Redesigning a nanobody against a DUF4440 domain-containing protein

The target was a DUF4440 domain-containing protein with this sequence: MTEITDDLPARLLHEEHAGWKAILDGRGGEHYQRSMTRDALMVVEGATLGRDEILARFRATPPWESYELHEPAVIRLGDRAGIVVYRAVARRGDDTANLRMSTTYVYDDGAWHVAAHQQTPA

The binder began as this nanobody, numbered sequentially along the chain: QVQLAESGGGLVQAGGSLRLSCAASGRTESLFYMGWFRQAPGKERDFVAGITIPDSFIYYADSVKGRFTITRDNYKNTLYLQMDSLKPEDTAVYYCKGLRDNDDSDEPIDVWGQGTLVTVSS

Modelled complex:
């Protein structure tokens, strides 16, 4: 029997990895179009982006070729929400990004959805 | 496609220690979580401790923090629970749980072992 509250950290980290794998496959936009909430926001250095802007960035950006997820932590926000926090190292050709990440998930209608995401230079 | 087998349960006096083992076999590369749950007579199954794979994020129920230690041996695909400072209220059947990827859907598959009995006498 599946108990989402008993293993919530594992499920949220698994969702975070699924998003990264979709990005690597060039299907990040498709993945997040399904998984973002209607009012999802992304905070990056210098900007706050809404859903349409986030999806446009996926269409305009070549995919990462590899990623590493370091120093993971999960903050439980009750039984149906949580925050994944970690440091990402992502590579594409000679480019390397080192970012501190947070992703806020809510469980609704049988699935996990991204409500908010933040990236900060590490 | 993944099988879990627990061992190491037994009778121990309060204040004593036991170490439980859970051996995973089959398609173990599909596991993204392993954890320990327990069920005391007449009670619901409760979370004890978990570890994510490959990230190794570890988390515990409040009632066992500082007394129990979860570890995993990557080579043997074996999960351990070191239980120290045991109390009579720790008496329960201890179950190993895994979560694995489902090749056919986004819904993970729960895998449970058969359980191992721990009895803590006063």
């Amino acid at each position: 029997m599946t108990e989402i509250t008993d293993d919530l950290p594992a499920r949220l980290l698994h969702e975070e990895h699924a998003g990264w794998k979709a990005i690597l496959d060039g299907r990040g936009g498709e993945h997040y179009q399904r998984s973002m909430t209607r009012d999802a926001l992304m905070v990056v250095e210098g900007a706050t982006l809404g859903r349409d802007e986030i999806l446009a960035r996926f269409r305009a950006t070549p995919p990462w070729e590899s990623y590493e997820l370091h120093e993971p932590a999960v903050i439980r926000l009750g039984d149906r929400a949580g925050i994944v926090v970690y440091r990402a190292v992502a590579r594409r050709g000679d480019d390397t990004a080192n970012l501190r990440m947070s992703t806020t998930y809510v469980y609704d209608d049988g699935a996990w959805h991204v409500a908010a995401h933040q990236q900060t230079p590490a | 496609q993944v099988q879990l087998a627990e061992s190491g349960g037994g009778l121990v006096q309060a204040g004593g220690s036991l170490r439980l083992s859970c051996a995973a076999s089959g398609r173990t590369e599909s596991l993204f979580y392993m954890g320990w749950f327990r069920q005391a007579p007449g009670k619901e199954r409760d979370f004890v401790a978990g570890i994510t794979i490959p990230d190794s994020f570890i988390y515990y129920a409040d009632s066992v923090k500082g007394r129990f230690t979860i570890t995993r041996d990557n080579y043997k695909n074996t999960l351990y629970l070191q239980m120290d400072s045991l109390k009579p209220e720790d008496t329960a059947v201890y179950y190993c749980k895994g979560l694995r990827d489902n090749d056919d859907s986004d819904e993970p598959i729960d895998v449970w072992g058969q359980g191992t009995l721990v009895t803590v006498s006063s």

All structures and binding effects described here were computed, not measured.

The first mutant changed the binder's Phe57 to Met and Lys97 to His. Phe57, in CDR2, lay across a largely nonpolar target patch of Pro9, Leu13, Pro72, Ala73 and Val74. Lys97, in CDR3, formed a salt bridge with the target's Asp7, though it sat near the positive Arg11. The pair was predicted to impair binding and was dropped. Met57 no longer reached Leu13, and His97 only grazed Asp7. Losing the salt bridge was a plausible cost, since histidine is shorter than lysine and usually uncharged.

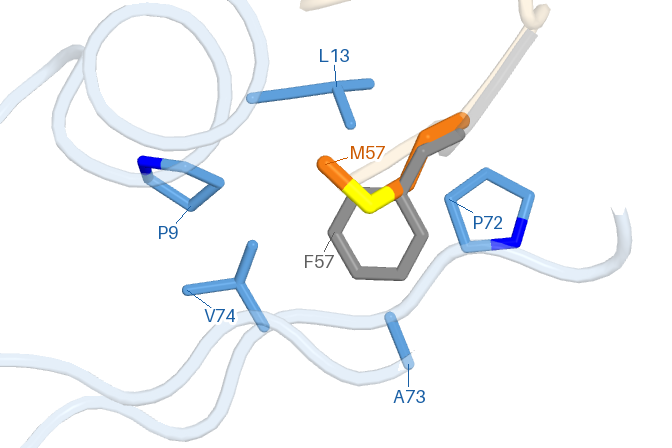
Phe57 to Met, with the old side chain in gray, the new one in orange, and the target's Pro9, Leu13, Pro72, Ala73 and Val74 in blue. Dashes in these pictures mark polar contacts in a single prediction; the discussion ignores those that don't recur across predictions.

Next came Phe32 to Ile in CDR1 and Tyr59 to Phe in CDR2. Phe32 rested against the target's Ala10 and His14, and Tyr59 against its Pro9. This mutant ranked worse than the starting design. Ile32 kept His14 but lost Ala10, while Phe59 touched Asp7 as well as Pro9. Thinner coverage of the target helix may have mattered, though neither substitution was tested alone.

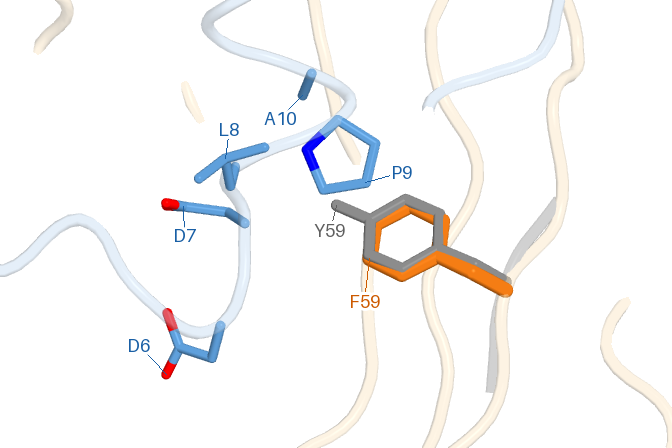
Tyr59 to Phe beside the target's Asp7, Pro9 and neighboring residues.

Thr52 to Val was then paired with Phe57 to Met. Thr52, in CDR2, touched the target's Ala10 and Leu13, next to the patch under Phe57. The ranking hardly moved, and the starting design remained the running best. Val52 kept only Ala10, and Met57 only Pro9 and Leu13, which suggested that the ring's broad footprint was dispensable.

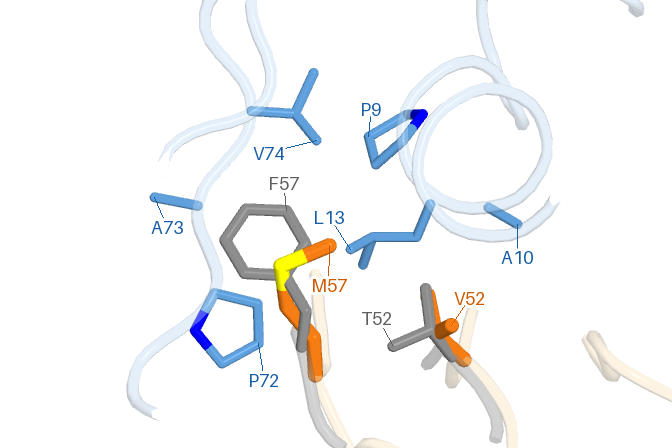
Thr52 to Val and Phe57 to Met near the target's Pro9, Ala10, Leu13 and Pro72 through Val74.

In CDR3, a mutant combined Leu99 to Arg with Glu107 to Asp. Leu99 lay against the target's Asp7 and Arg11, while Glu107 just brushed its Gly110. By the model, this mutant was far less likely to bind. It could not be placed reliably on the target, so its contacts were unknown. A positive charge beside Arg11 was one possible problem.

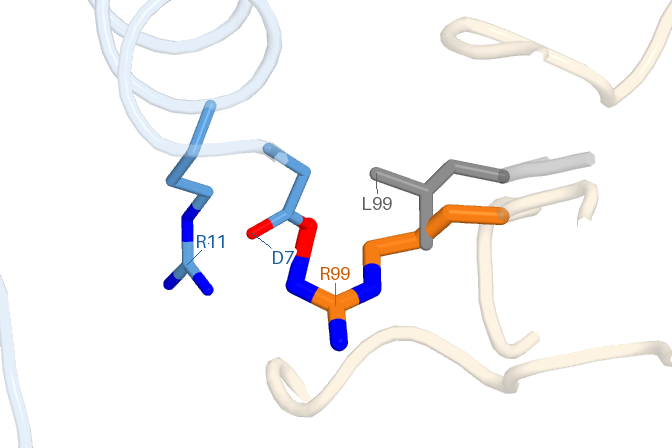
Leu99 to Arg with the target's Asp7 and Arg11.

Phe57 to Leu was tried alone, replacing the ring that spanned the target's Pro9, Leu13 and Pro72 through Val74. The substitution was predicted to improve binding, and this mutant became the running best. Leu57 touched only Leu13. Lost contacts did not explain the gain, but a smaller branched side chain may have let the loop settle more comfortably.

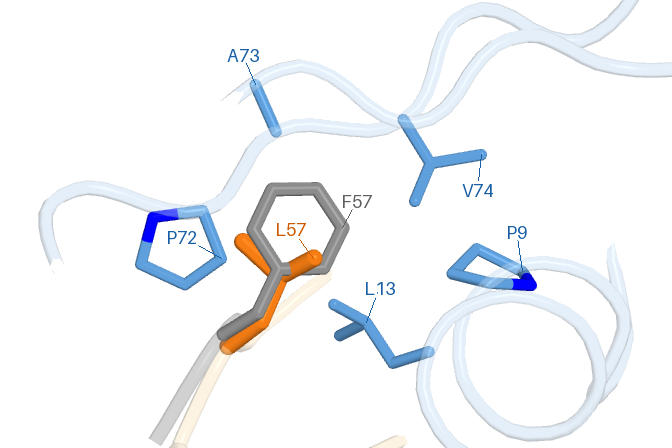
Phe57 to Leu facing the target's Pro9, Leu13 and Pro72 through Val74.

On that background came Tyr59 to His and Asp110 to Glu. Tyr59 touched the target's Pro9, while Asp110, in CDR3, made a salt bridge with its Arg11 and lay near its negative Asp7. The mutant ranked better, and both substitutions were carried forward. His59 stayed against Pro9, and Glu110 lost the salt bridge while remaining near Asp7. Elsewhere, the binder's Tyr33 gained a hydrogen bond to the target's Asp6, Thr52 reached Pro9, and Lys97 was no longer close to Arg11. The benefit may have come from this wider adjustment, and neither substitution could be credited alone.

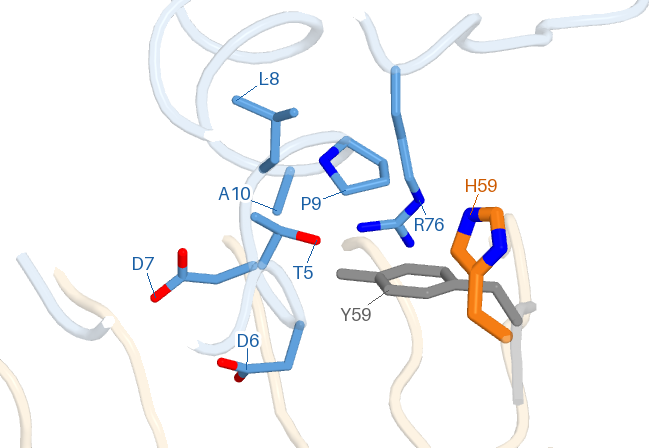
Tyr59 to His near the target's Thr5 through Ala10 and Arg76.

The next mutant carried Asp55 to Asn in CDR2 and Asp106 to Phe in CDR3. Asp55 touched the target's Leu13 and hydrogen bonded to its His17, while Asp106 scarcely reached its Ala111. These changes were expected to hurt and were discarded. Asn55 kept the His17 bond and added one to the backbone of the target's Leu69, trading Leu13 for Pro72. Phe106 met the target's Arg34 and Ala111. The added contacts left the decline unexplained, although removing two negative charges may have contributed.

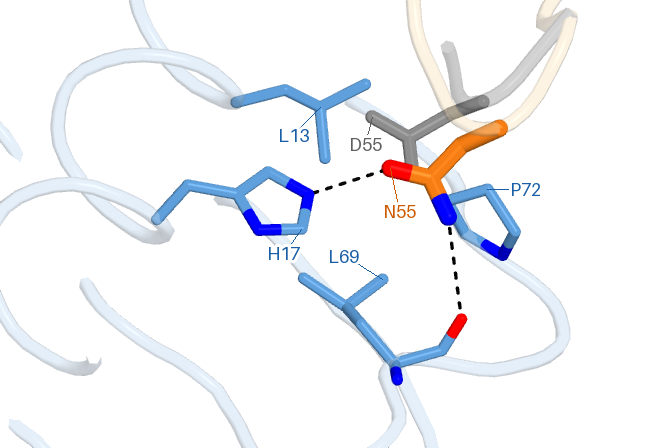
Asp55 to Asn among the target's Leu13, His17, Leu69 and Pro72.

Leu57 to Phe put the original ring back where leucine now touched the target's Leu13 and Ala73. By the score, this mutant was far inferior to the running best. Phe57 added Pro9 and Pro72, but the binder's Tyr33 and Phe37 both lost the target's Asp6. The binder's Glu110 paired with Arg11, and Lys97 again sat near that like charge. The ring seemed to shift the binder, gaining local contact at the expense of the Asp6 region.

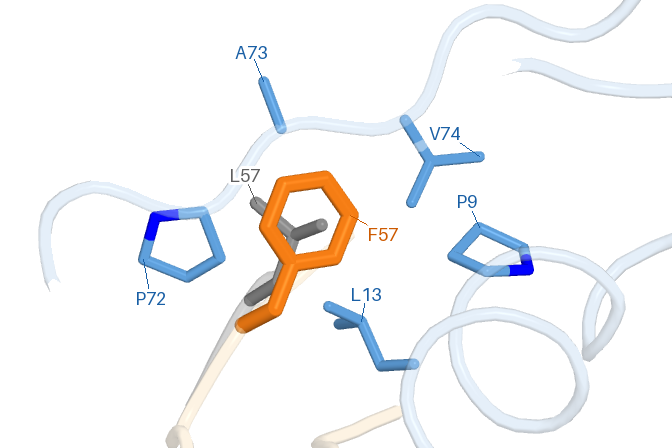
Leu57 to Phe beside the target's Pro9, Leu13 and Pro72 through Val74.

Leu57 to Trp placed a larger ring at the same spot by the target's Leu13 and Ala73. It was predicted to impair binding severely. Trp57 touched Pro9, Pro72 and Ala73 and hydrogen bonded to the Pro72 backbone, but left Leu13. The binder's Tyr33 also sat less snugly against Asp6, and Thr52 lost Pro9. Aromatic bulk here apparently disturbed the fit of other residues.

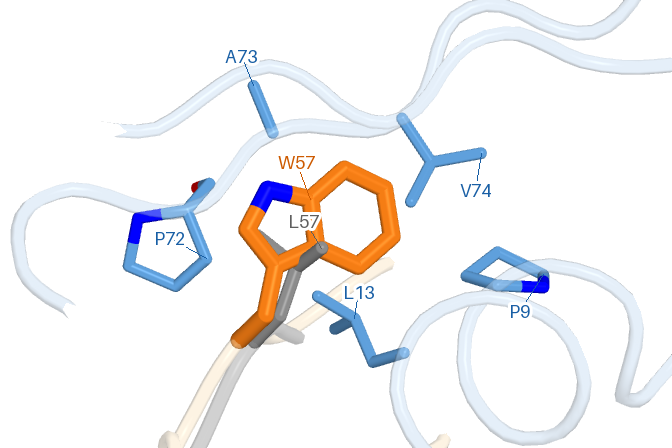
Leu57 to Trp with the target's Pro9, Leu13 and Pro72 through Val74.

Another mutant changed Leu31 to Ile in CDR1 and Ser105 to Asp in CDR3. Neither original residue made lasting contact with the target. The pair was expected to help, giving a new running best. The new residues made no steady contact either, and the binder's Asp101 exchanged its hydrogen bond to the target's His14 for simple contact. The interface offered no clear explanation, though an effect on loop shape or overall charge was possible.

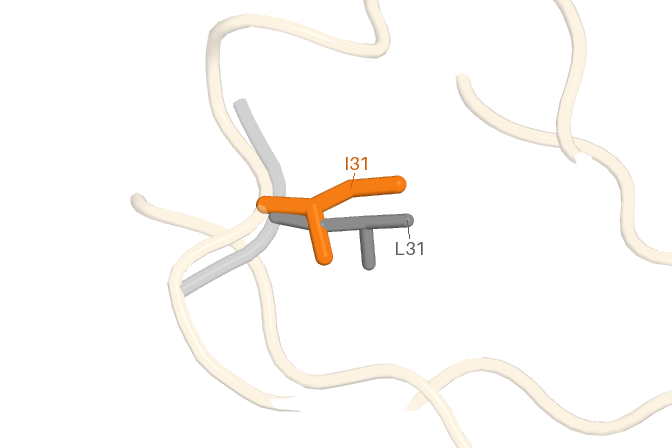
Leu31 to Ile, with no target residue near enough to be drawn.

Thr52 to Trp and Asp55 to Leu followed. Thr52 sat against the target's Pro9, Ala10 and Leu13, while Asp55 touched Leu13 and Pro72 and hydrogen bonded to His17. The mutant ranked far worse, and no dependable bound arrangement emerged. Tryptophan may have been too large to fit against the helix, and a leucine side chain could not have kept the His17 bond.

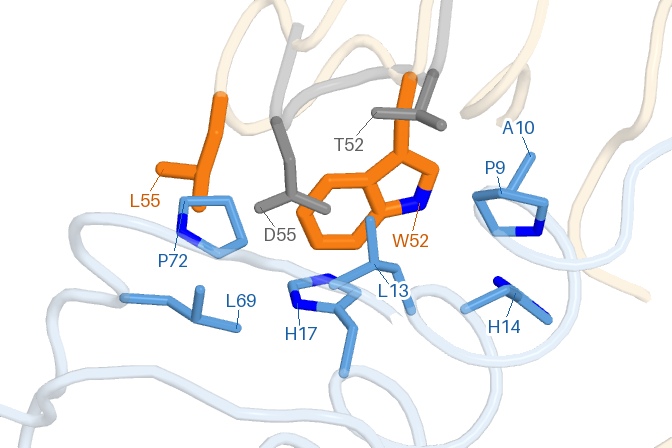
Thr52 to Trp and Asp55 to Leu with target residues including Pro9, Ala10, Leu13 and His17.

Asp55 to Glu was combined with Asp101 to Gly. Asp55 held the target's Leu13, His17 and Pro72, and Asp101, in CDR3, leaned on its His14. The model judged this mutant less likely to bind. Glu55 retained the hydrogen bond but otherwise lost close contact with His17, and Gly101 hardly reached His14. The binder's Glu110 gained a hydrogen bond to the target's Thr2, which perhaps could not offset a looser fit at both histidines.

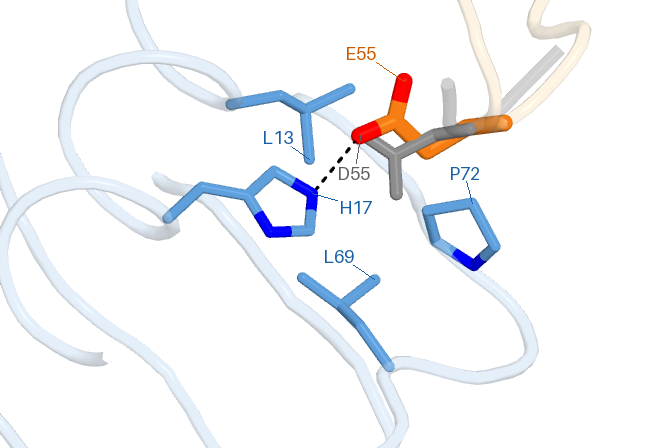
Asp55 to Glu near the target's Leu13, His17, Leu69 and Pro72.

Leu57 to Lys and Asp101 to Glu altered the residues touching the target's Leu13 and His14, respectively. Together they were expected to hurt badly. The prediction gave no trustworthy placement of the binder. A charged lysine would plausibly suit the nonpolar patch poorly, but the longer Glu101 could also have contributed.

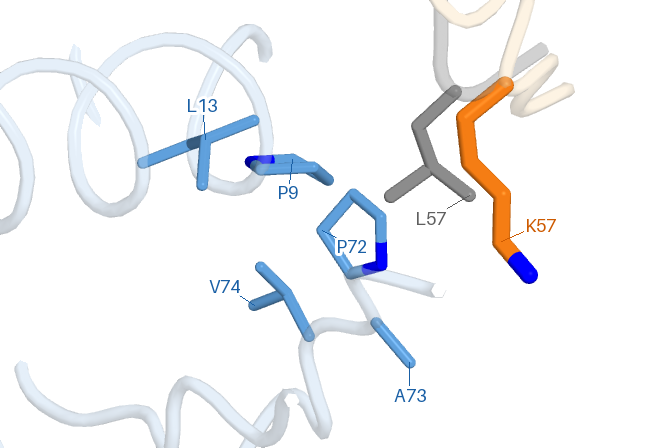
Leu57 to Lys with the target's Pro9, Leu13 and Pro72 through Val74.

Asp101 to Gly was also tried with Glu107 to Tyr. Asp101 touched the target's His14, and the binder's Glu107 by now hydrogen bonded to the target's Tyr107. This combination was inferior by the score. Gly101 had no stable partner, and the new tyrosine lay against the target's Gly110 without the hydrogen bond. Either loss could have accounted for the decline.

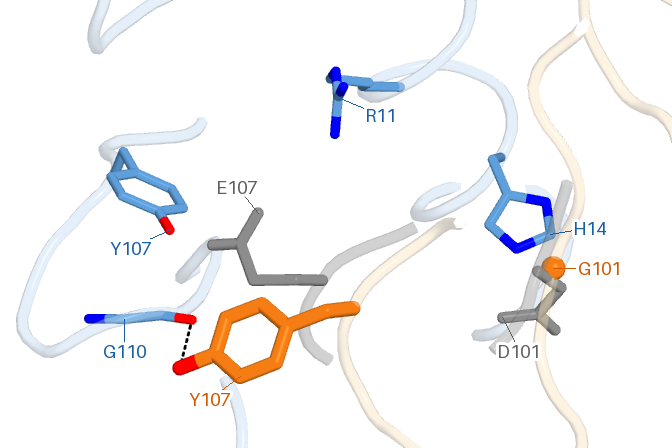
Glu107 to Tyr and Asp101 to Gly with the target's Arg11, His14, Tyr107 and Gly110.

Leu99 to Phe enlarged the CDR3 side chain that rested on the target's Asp7 and Arg11. It was predicted to impair binding greatly and was not kept. Phe99 touched only Asp7, the binder's Phe32 lost Arg11, and Tyr33 lost its hydrogen bonds to the target's Asp6. The site probably had little room beyond leucine, which would also fit the earlier arginine mutant.

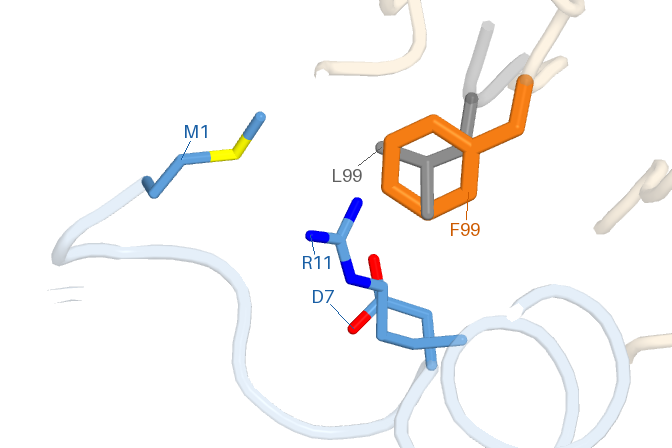
Leu99 to Phe beside the target's Met1, Asp7 and Arg11.

The best design overall carried Leu31 to Ile, Phe57 to Leu, Tyr59 to His, Ser105 to Asp and Asp110 to Glu. It ranked far better than the start, and its interface was predicted with confidence.

Its sequence was: QVQLAESGGGLVQAGGSLRLSCAASGRTESIFYMGWFRQAPGKERDFVAGITIPDSLIHYADSVKGRFTITRDNYKNTLYLQMDSLKPEDTAVYYCKGLRDNDDDDEPIEVWGQGTLVTVSS

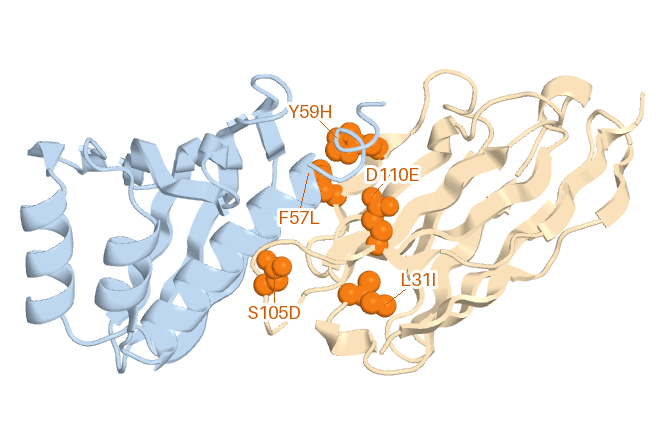
The final complex, with the target in pale blue, the binder in pale orange and the side chains that differ from the start as orange spheres.

The predictions favored a binder that covered the target's helix from Pro9 to His17 and held the acidic loop before it. At that loop, the binder's Tyr33 hydrogen bonded to Asp6, the framework's Phe37 and Phe47 lay against the same residue, and the positive Lys97 paired with both Asp6 and Asp7. Along the helix, the favored binder had an aromatic Phe32, a small residue such as Thr52, and medium-sized nonpolar leucines at 57 and 99. Its acidic Asp55, Asp101 and Glu107 met the target's His17, His14 and Tyr107, respectively. His59 with Glu110, and Ile31 with Asp105, were supported only as pairs.

The clearest things to avoid were aromatic rings at binder positions 57 and 99. Paired substitutions also argued, less directly, against positive charges at those positions, bulk at 52, and replacing Lys97 or the acidic contact residues. The predictions favored side chains that fitted while preserving the hold on the target's Asp6, even when a larger one touched more of the target.